The target is a glutathione S-transferase family protein from Pseudomonadota.

Target sequence: MIDRRIEAEGFASVMEAIRNTVAGLKDCAIAGPHSYAQIQDLIARSKQRVANFYSDLEQSLKTSAYVAGKGFSVADITTLVTIDFAINAISMPIPETAEAVKTWYAKVAARPSSQA

Starting nanobody, numbered sequentially along the chain: DVQLQESGGGLVQAGGSLRLSCAASGSISSFILMGWWRQAPGKEREFVARIDMLGLTKLADSVKGRFTISIDSAENTLALQMNRLKPEDTAVYYCFAASGSMYWGQGTQVTVSS

Here is the predicted structure of the unmutated complex.
Amino acid sequence: MIDRRIEAEGFASVMEAIRNTVAGLKDCAIAGPHSYAQIQDLIARSKQRVANFYSDLEQSLKTSAYVAGKGFSVADITTLVTIDFAINAISMPIPETAEAVKTWYAKVAARPSSQA
Amino acid sequence: DVQLQESGGGLVQAGGSLRLSCAASGSISSFILMGWWRQAPGKEREFVARIDMLGLTKLADSVKGRFTISIDSAENTLALQMNRLKPEDTAVYYCFAASGSMYWGQGTQVTVSS
């Protein structure tokens, strides 16, 4: 359940910003077999959605050690990938005020299994 | 809805080679990122290799110089060439792809005997 929320609210927003920005994805702004033109104005809203994703993740991680609960799982991996795309592809680092996300990120990224 | 299917796993002696393939139900060129992760018994799933839509690759330090990741556009597959295999490489290997969503394969077992 939480994995699908991370994908729908976090990853989809990051990918929306990427796919509408990258010139090589002209007419491929939405993944799939059909053509969709890039919409430049959508990038700003996508980034707004990414900021909201960080805020929601912050609230969740205040009461949960890992994304899906008490232990490290695939949900933490998919969240880490989402945040790495946000940082590297659309220049949206973890907000300074997101202490739980930063603490979680440091913990998860330090694991040898997560050295992506 | 994208489906990923791994193949090419099996039993191999240390020092040997295997080539894993990942077939995608949609066009592989539509992914921004594809890669391989692995999970050994009793361990967390860990990163192995990735390739992005620009062809840029990254490999985990533990496999650099031994593994090569590539895309075969004609076959619509992602490949992982694994050389000089070690018992420590024993794991279930999972294909990963990212586009508008994130997709995982069901995994293929690789067993390296000493």
């Amino acid at each position: 359940m939480i994995d699908r929320r991370i994908e729908a609210e976090g990853f989809a927003s990051v990918m929306e910003a990427i796919r509408n920005t990258v010139a090589g994805l002209k007419d491929c702004a939405i993944a799939g077999p059909h053509s969709y033109a890039q919409i430049q104005d959508l990038i700003a809203r996508s980034k707004q959605r990414v900021a909201n994703f960080y805020s929601d993740l912050e609230q969740s991680l205040k009461t949960s050690a890992y994304v899906a609960g008490k232990g490290f799982s695939v949900a933490d991996i998919t969240t880490l990938v989402t945040i790495d795309f946000a940082i590297n592809a659309i220049s949206m680092p973890i907000p300074e005020t997101a202490e739980a996300v930063k603490t979680w990120y440091a913990k998860v990224a330090a694991r040898p299994s997560s050295q992506a | 809805d994208v489906q990923l299917q791994e193949s090419g796993g099996g039993l191999v002696q240390a020092g040997g080679s295997l080539r894993l393939s990942c077939a995608a139900s949609g066009s592989i060129s539509s992914f921004i990122l594809m890669g391989w992760w692995r999970q050994a018994p009793g361990k967390e799933r860990e990163f192995v290799a990735r390739i992005d839509m620009l062809g840029l690759t990254k490999l985990a330090d533990s496999v650099k110089g031994r593994f090569t990741i590539s895309i075969d556009s004609a076959e619509n597959t992602l490949a992982l060439q694994m050389n000089r295999l070690k018992p420590e490489d024993t794991a279930v290997y999972y294909c990963f792809a990212a586009s508008g969503s994130m997709y995982w394969g069901q995994g293929t077992q690789v067993t390296v005997s000493s």

All structures and binding changes described here are computed predictions, not measurements.

## Variant 1

What does S30→H/G100→D do, when the binder's S30 in CDR1 only brushes target R19, and its G100 in CDR3 grazes target F11, A12, M15 and A31?

Computed binding goes up, and this variant becomes the template for further edits. H30 rests against target G32 and P33 and hydrogen-bonds to the G32 backbone, while D100 merely skims target F11. The histidine's contacts may explain the gain, but neither edit is tested alone.

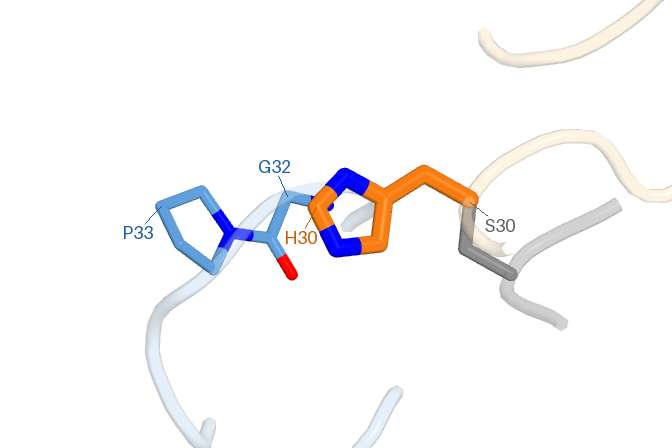
S30→H beside target G32 and P33, with the old side chain gray, the new one orange and target residues blue. Throughout, dashed lines are the polar contacts of just the one model drawn; the text goes by what most predictions agree on, which may be fewer bonds.

## Variant 2

In CDR3, S99 lightly touches target F11, M15 and A31, and D100 only F11. What comes of S99→D/D100→N?

Computed binding is essentially unchanged, so the template stays. D99 keeps the same neighbours and N100 reaches several more, but all these contacts are probably too faint to matter.

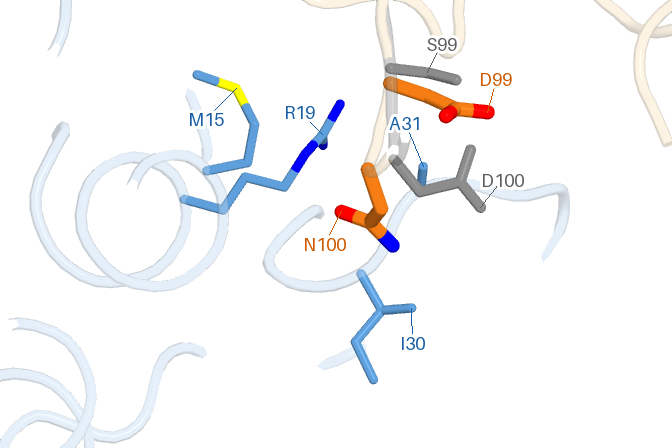
S99→D/D100→N near target M15, R19, I30 and A31.

## Variant 3

How does I32→V/M53→F/D100→E fare, given that I32 in CDR1 leans on target M15, M53 in CDR2 leans on target L25, and D100 grazes target F11?

It roughly ties with the template in silico and is set aside. V32 adds target F85, F53 adds target V22, and E100 remains peripheral. Extra hydrophobic contacts bring no clear net gain here.

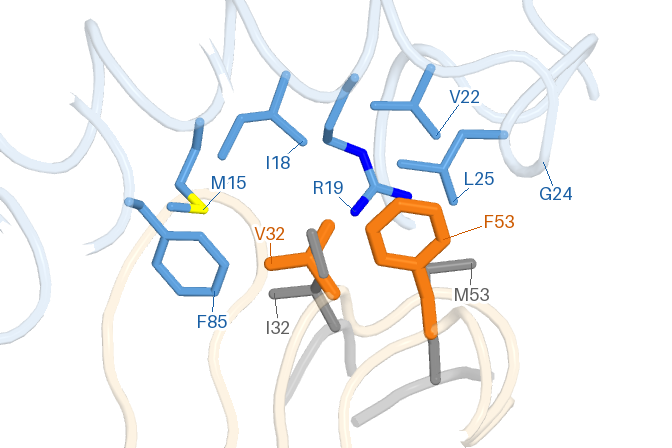
I32→V/M53→F among target M15, V22, L25 and F85.

## Variant 4

S29 in CDR1 has no steady partner, I32 rests on target M15, and S101 in CDR3 brushes target F11. What happens with S29→D/I32→L/S101→R?

The variant outperforms the template in silico and replaces it, although framework E46 and F47 lose contacts at target S113 and A116. L32 meets target M15, I18, L25 and F85, while D29 and R101 gain nothing. Leucine's shape may suit this hydrophobic patch, though its share is not isolated.

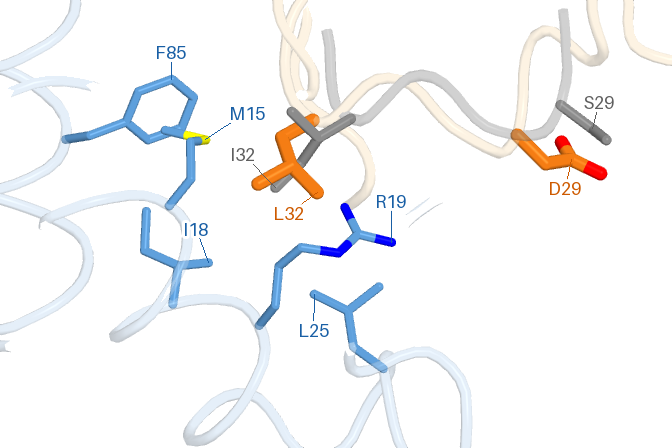
S29→D/I32→L with target M15, I18, R19, L25 and F85.

## Variant 5

What does M102→Q do in CDR3, where the methionine lies against target F11, T78 and V81?

Computed binding goes down sharply, and the edit is dropped. The variant cannot be placed reliably on the target, so its contacts are unknown. Burying a polar amide against this largely nonpolar surface is plausibly costly.

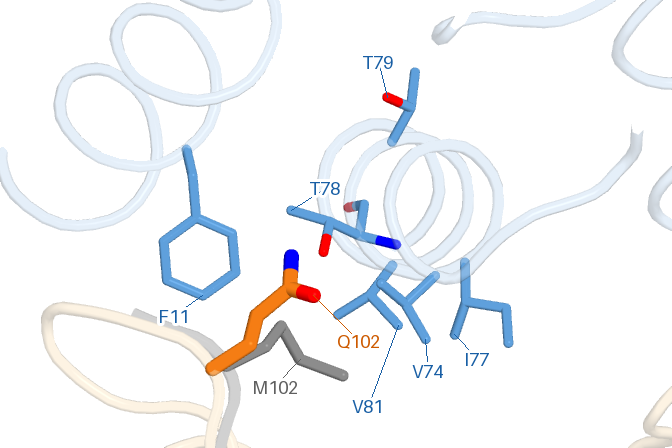
M102→Q laid onto the earlier pose, near target F11, T78 and V81.

## Variant 6

The binder's S99 only skims target F11 and M15. What follows from S99→V?

Computed binding goes up markedly, giving a new template. V99 just brushes target M15, R19 and A31, but the pose shifts: binder H30 trades target G32 for C28, and binder E46 and F47 regain target S113. The gain may come from this repositioning more than from valine's own contacts.

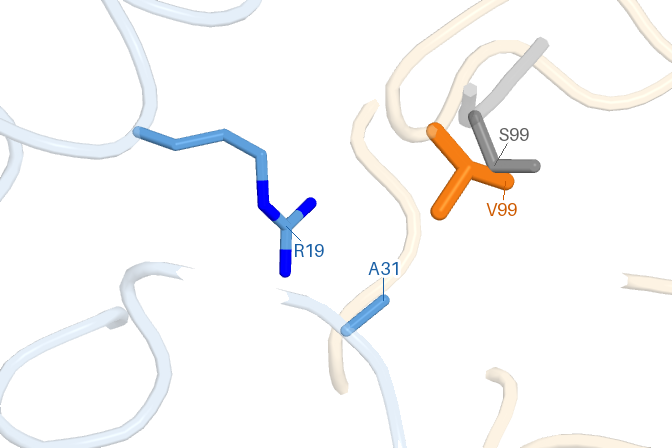
S99→V near target R19 and A31.

## Variant 7

What does reverting with H30→S do, now that the histidine lies on target L25 and C28 and its backbone hydrogen-bonds to target R19?

Computed binding holds about level, and the template keeps H30. Serine loses the packing but retains the backbone bond, suggesting that the ring adds little in this pose.

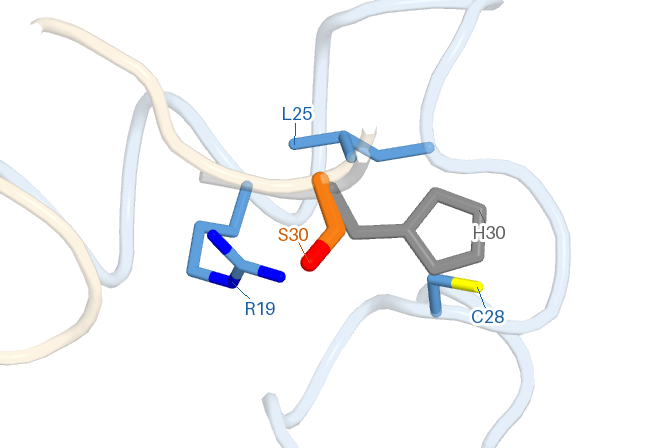
H30→S beside target R19, L25 and C28.

## Variant 8

With H30 still on target R19, L25 and C28, and V99 grazing target M15, R19 and A31, how does H30→L/V99→Y compare?

It underperforms heavily in silico and is discarded. Y99 meets target A31 and hydrogen-bonds to the target's G32 backbone, but L30 loses the R19 bond and binder M53 leaves target G24. The bulky tyrosine may displace neighbouring loops, though either edit could be responsible.

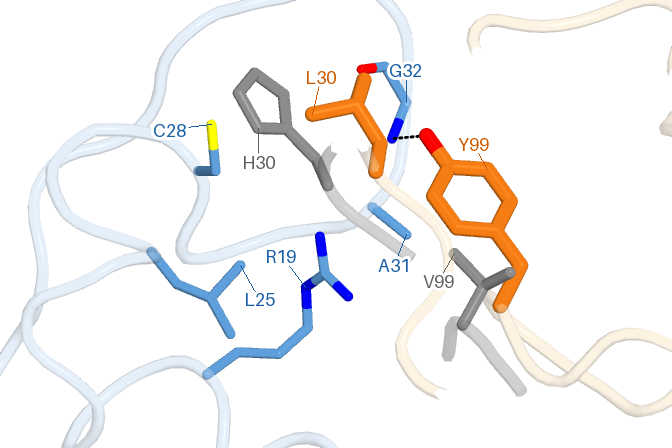
H30→L/V99→Y with target R19, L25, C28, A31 and G32.

## Variant 9

What happens when M102→G removes the side chain resting on target F11, T78 and V81?

Computed binding goes up, and G102 enters the template. It hardly touches F11, while the framework rearranges: W37 hydrogen-bonds to the backbone of target S113 as F47 lets go, and E46 moves to target P112. Glycine may let the binder settle differently without burying a polar side chain, as glutamine would.

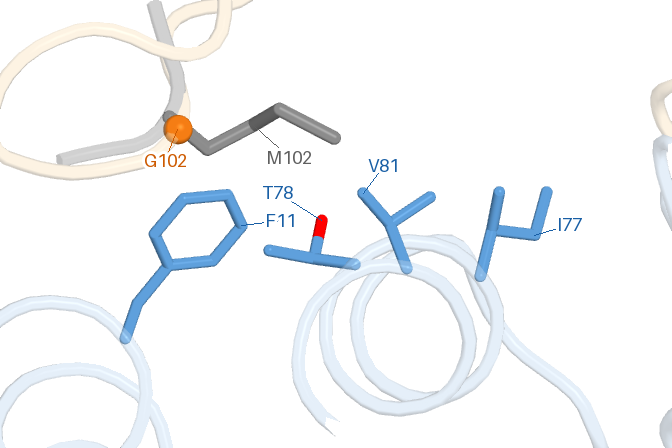
M102→G near target F11, I77, T78 and V81.

## Variant 10

L33 in CDR1 sits against target F85. What does L33→Y bring?

The variant underperforms in silico, so leucine stays. Y33 keeps F85 and adds a hydrogen bond to target Q115. These contacts do not explain the loss, though the larger ring may fit awkwardly.

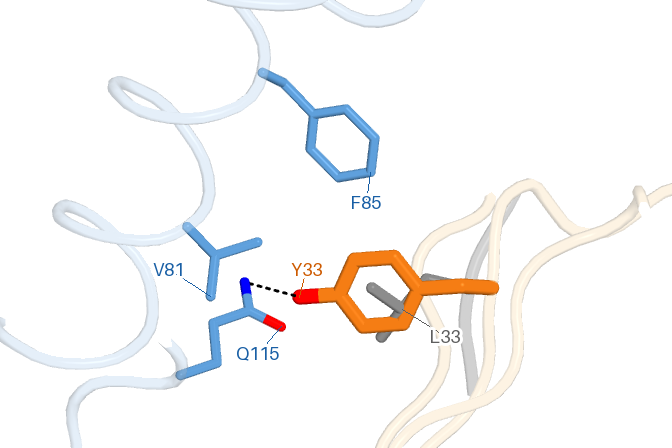
L33→Y beside target V81, F85 and Q115.

## Variant 11

And how does L33→W fare at that same contact with target F85?

Computed binding goes down steeply, leaving the template unchanged. W33 lies on target V81 and F85, but binder L32 loses F85. Together with tyrosine, this suggests that larger side chains increasingly crowd the site.

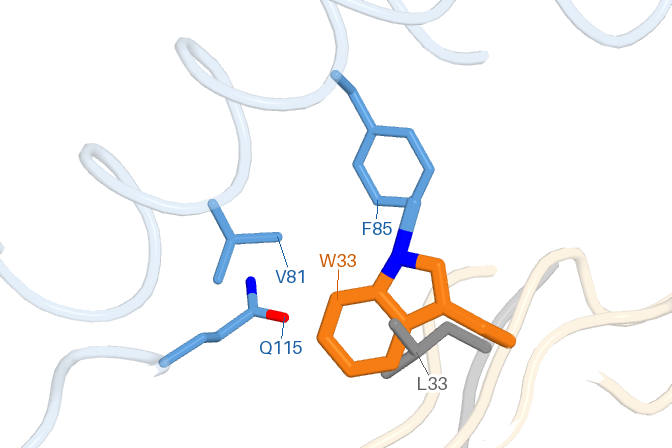
L33→W beside target V81, F85 and Q115.

## Variant 12

What does the charge reversal D100→R do, where the aspartate grazes target F11, A12 and M15?

It underperforms by a wide margin in silico and is not kept. R100 has the same faint contacts. Binder E44 gains target R111, but binder W37, F47 and R50 lose contacts along target S113 to Q115, so the cost may be indirect.

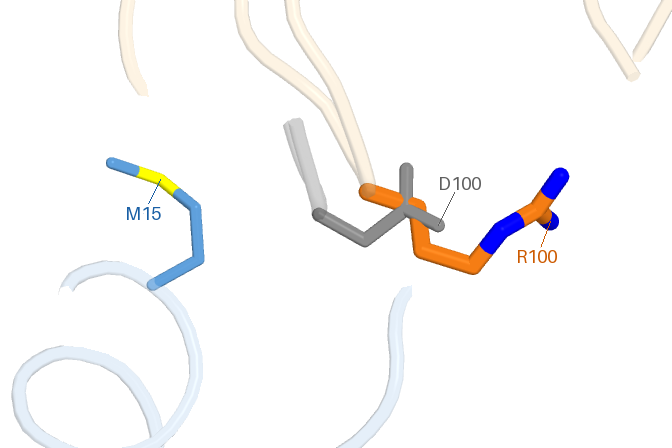
D100→R near target M15.

## Variant 13

M53 rests on target L25, while D100 and R101 skim the target around F11 and M15. What results from M53→T/D100→V/R101→M?

Computed binding goes far down, and the template stands. T53 has no steady partner, and V100 and M101 touch only lightly. CDR1 gains contacts, but binder F47, R50 and K58 lose theirs at target S114 and Q115. Lost hydrophobic packing at position 53 is one possible cause.

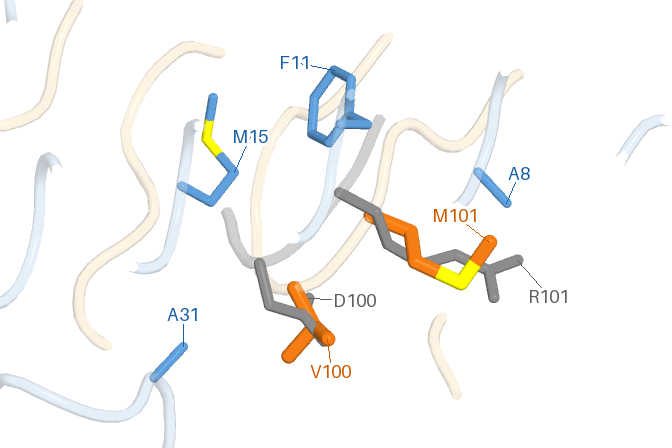
D100→V/R101→M with target A8, F11, M15 and A31.

## Variant 14

L33 leans on target F85, and in CDR2, R50 hydrogen-bonds to target Q115 and K58 to the backbone of target Q115 and A116. What does L33→N/R50→G/K58→L do?

The variant greatly underperforms in silico and is dropped. No dependable pose emerges. Removing a hydrophobic contact and two hydrogen-bonding side chains may all contribute, but their effects cannot be separated.

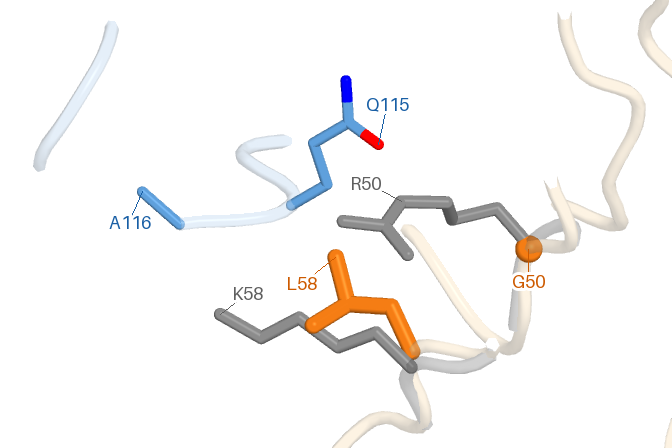
R50→G/K58→L laid onto the earlier pose, beside target Q115 and A116.

## Variant 15

What about M53→L/V99→G/D100→R, with M53 on target L25, V99 brushing target M15, R19 and A31, and D100 brushing target F11, A12 and M15?

This variant outperforms the template in silico and takes its place. The pose shifts: L53 meets target M15 and F85, R100 lies on target A8 and F11, and G99 skims target F11 and T78. Binder D29 takes over the bond to target R19 from H30. Arginine alone was harmful, so its effect seems to depend on the accompanying edits and the pose.

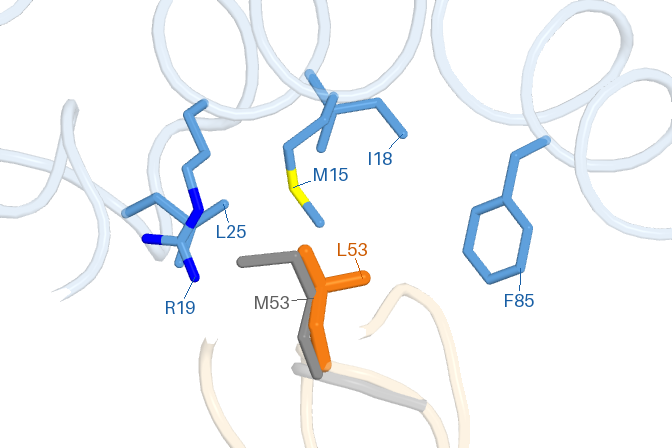
M53→L with the old binder laid onto the new pose, near target M15, L25 and F85.

## Variant 16

L53 contacts target M15 and F85, A98 in CDR3 contacts target V81, and R101 lies against the like-charged target R4. How does L53→I/A98→S/R101→Y compare?

Computed binding barely moves, and the template is retained. Y101 removes the charge clash and meets target R4, E7 and A8, while S98 keeps V81. However, binder I53, G102 and W104 lose contacts with target F85, T78 and I77, respectively. Gains and losses may cancel.

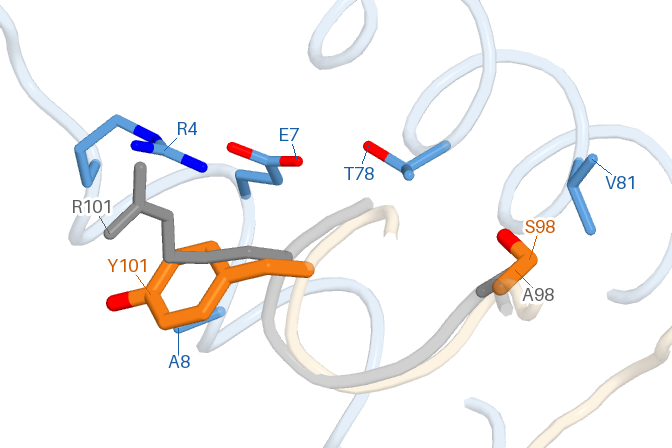
A98→S/R101→Y with target R4, E7, A8, T78 and V81.

## Variant 17

What does G99→Y do, where the glycine lightly touches target F11 and T78?

Computed binding goes down a long way, so glycine stays. Y99 finds no steady partner, and binder D29, R45 and A98 lose target R19, S113 and V81, respectively. The loop probably cannot accommodate the ring without disturbing the wider interface.

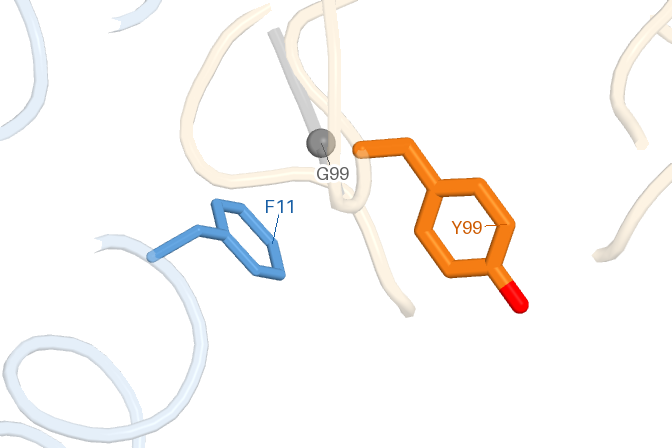
G99→Y near target F11.

## What does this target want from a binder?

The best design is variant 15, which far outperforms the start in silico and carries S29→D/S30→H/I32→L/M53→L/S99→G/G100→R/S101→R/M102→G.

Its sequence: DVQLQESGGGLVQAGGSLRLSCAASGSIDHFLLMGWWRQAPGKEREFVARIDLLGLTKLADSVKGRFTISIDSAENTLALQMNRLKPEDTAVYYCFAAGRRGYWGQGTQVTVSS

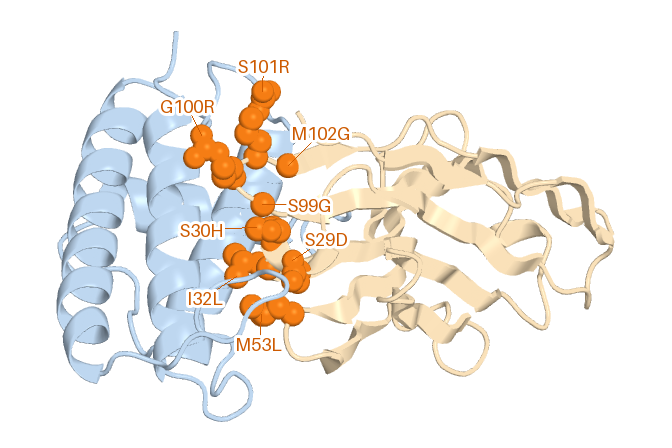
The final complex, with the target pale blue, the binder pale orange and side chains that differ from the start as orange spheres.

The predictions favor medium-sized aliphatic side chains against the target's helical patch of F11, M15, V81 and F85, supplied here by binder leucines 32, 33 and 53. Binder L54 covers target V22 and L25, while aromatic F96 and W104 cover target V74 and I77.

They also favor keeping the hold on the target loop from R111 to A116. Binder E44 forms a salt bridge there, and W37, R45, F47 and K58 hydrogen-bond to the target backbone. In CDR1, D29 adds hydrogen bonds to target R19 and G32.

In CDR3, the predictions favor valine or glycine at 99, depending on context, and glycine at 102. Arginine at 100 appears in an improved design only alongside L53 and G99. They disfavor aromatic rings at binder positions 33 and 99, and glutamine at 102. Because even lightly touching residues can move the whole pose, a new contact is best weighed against those lost elsewhere.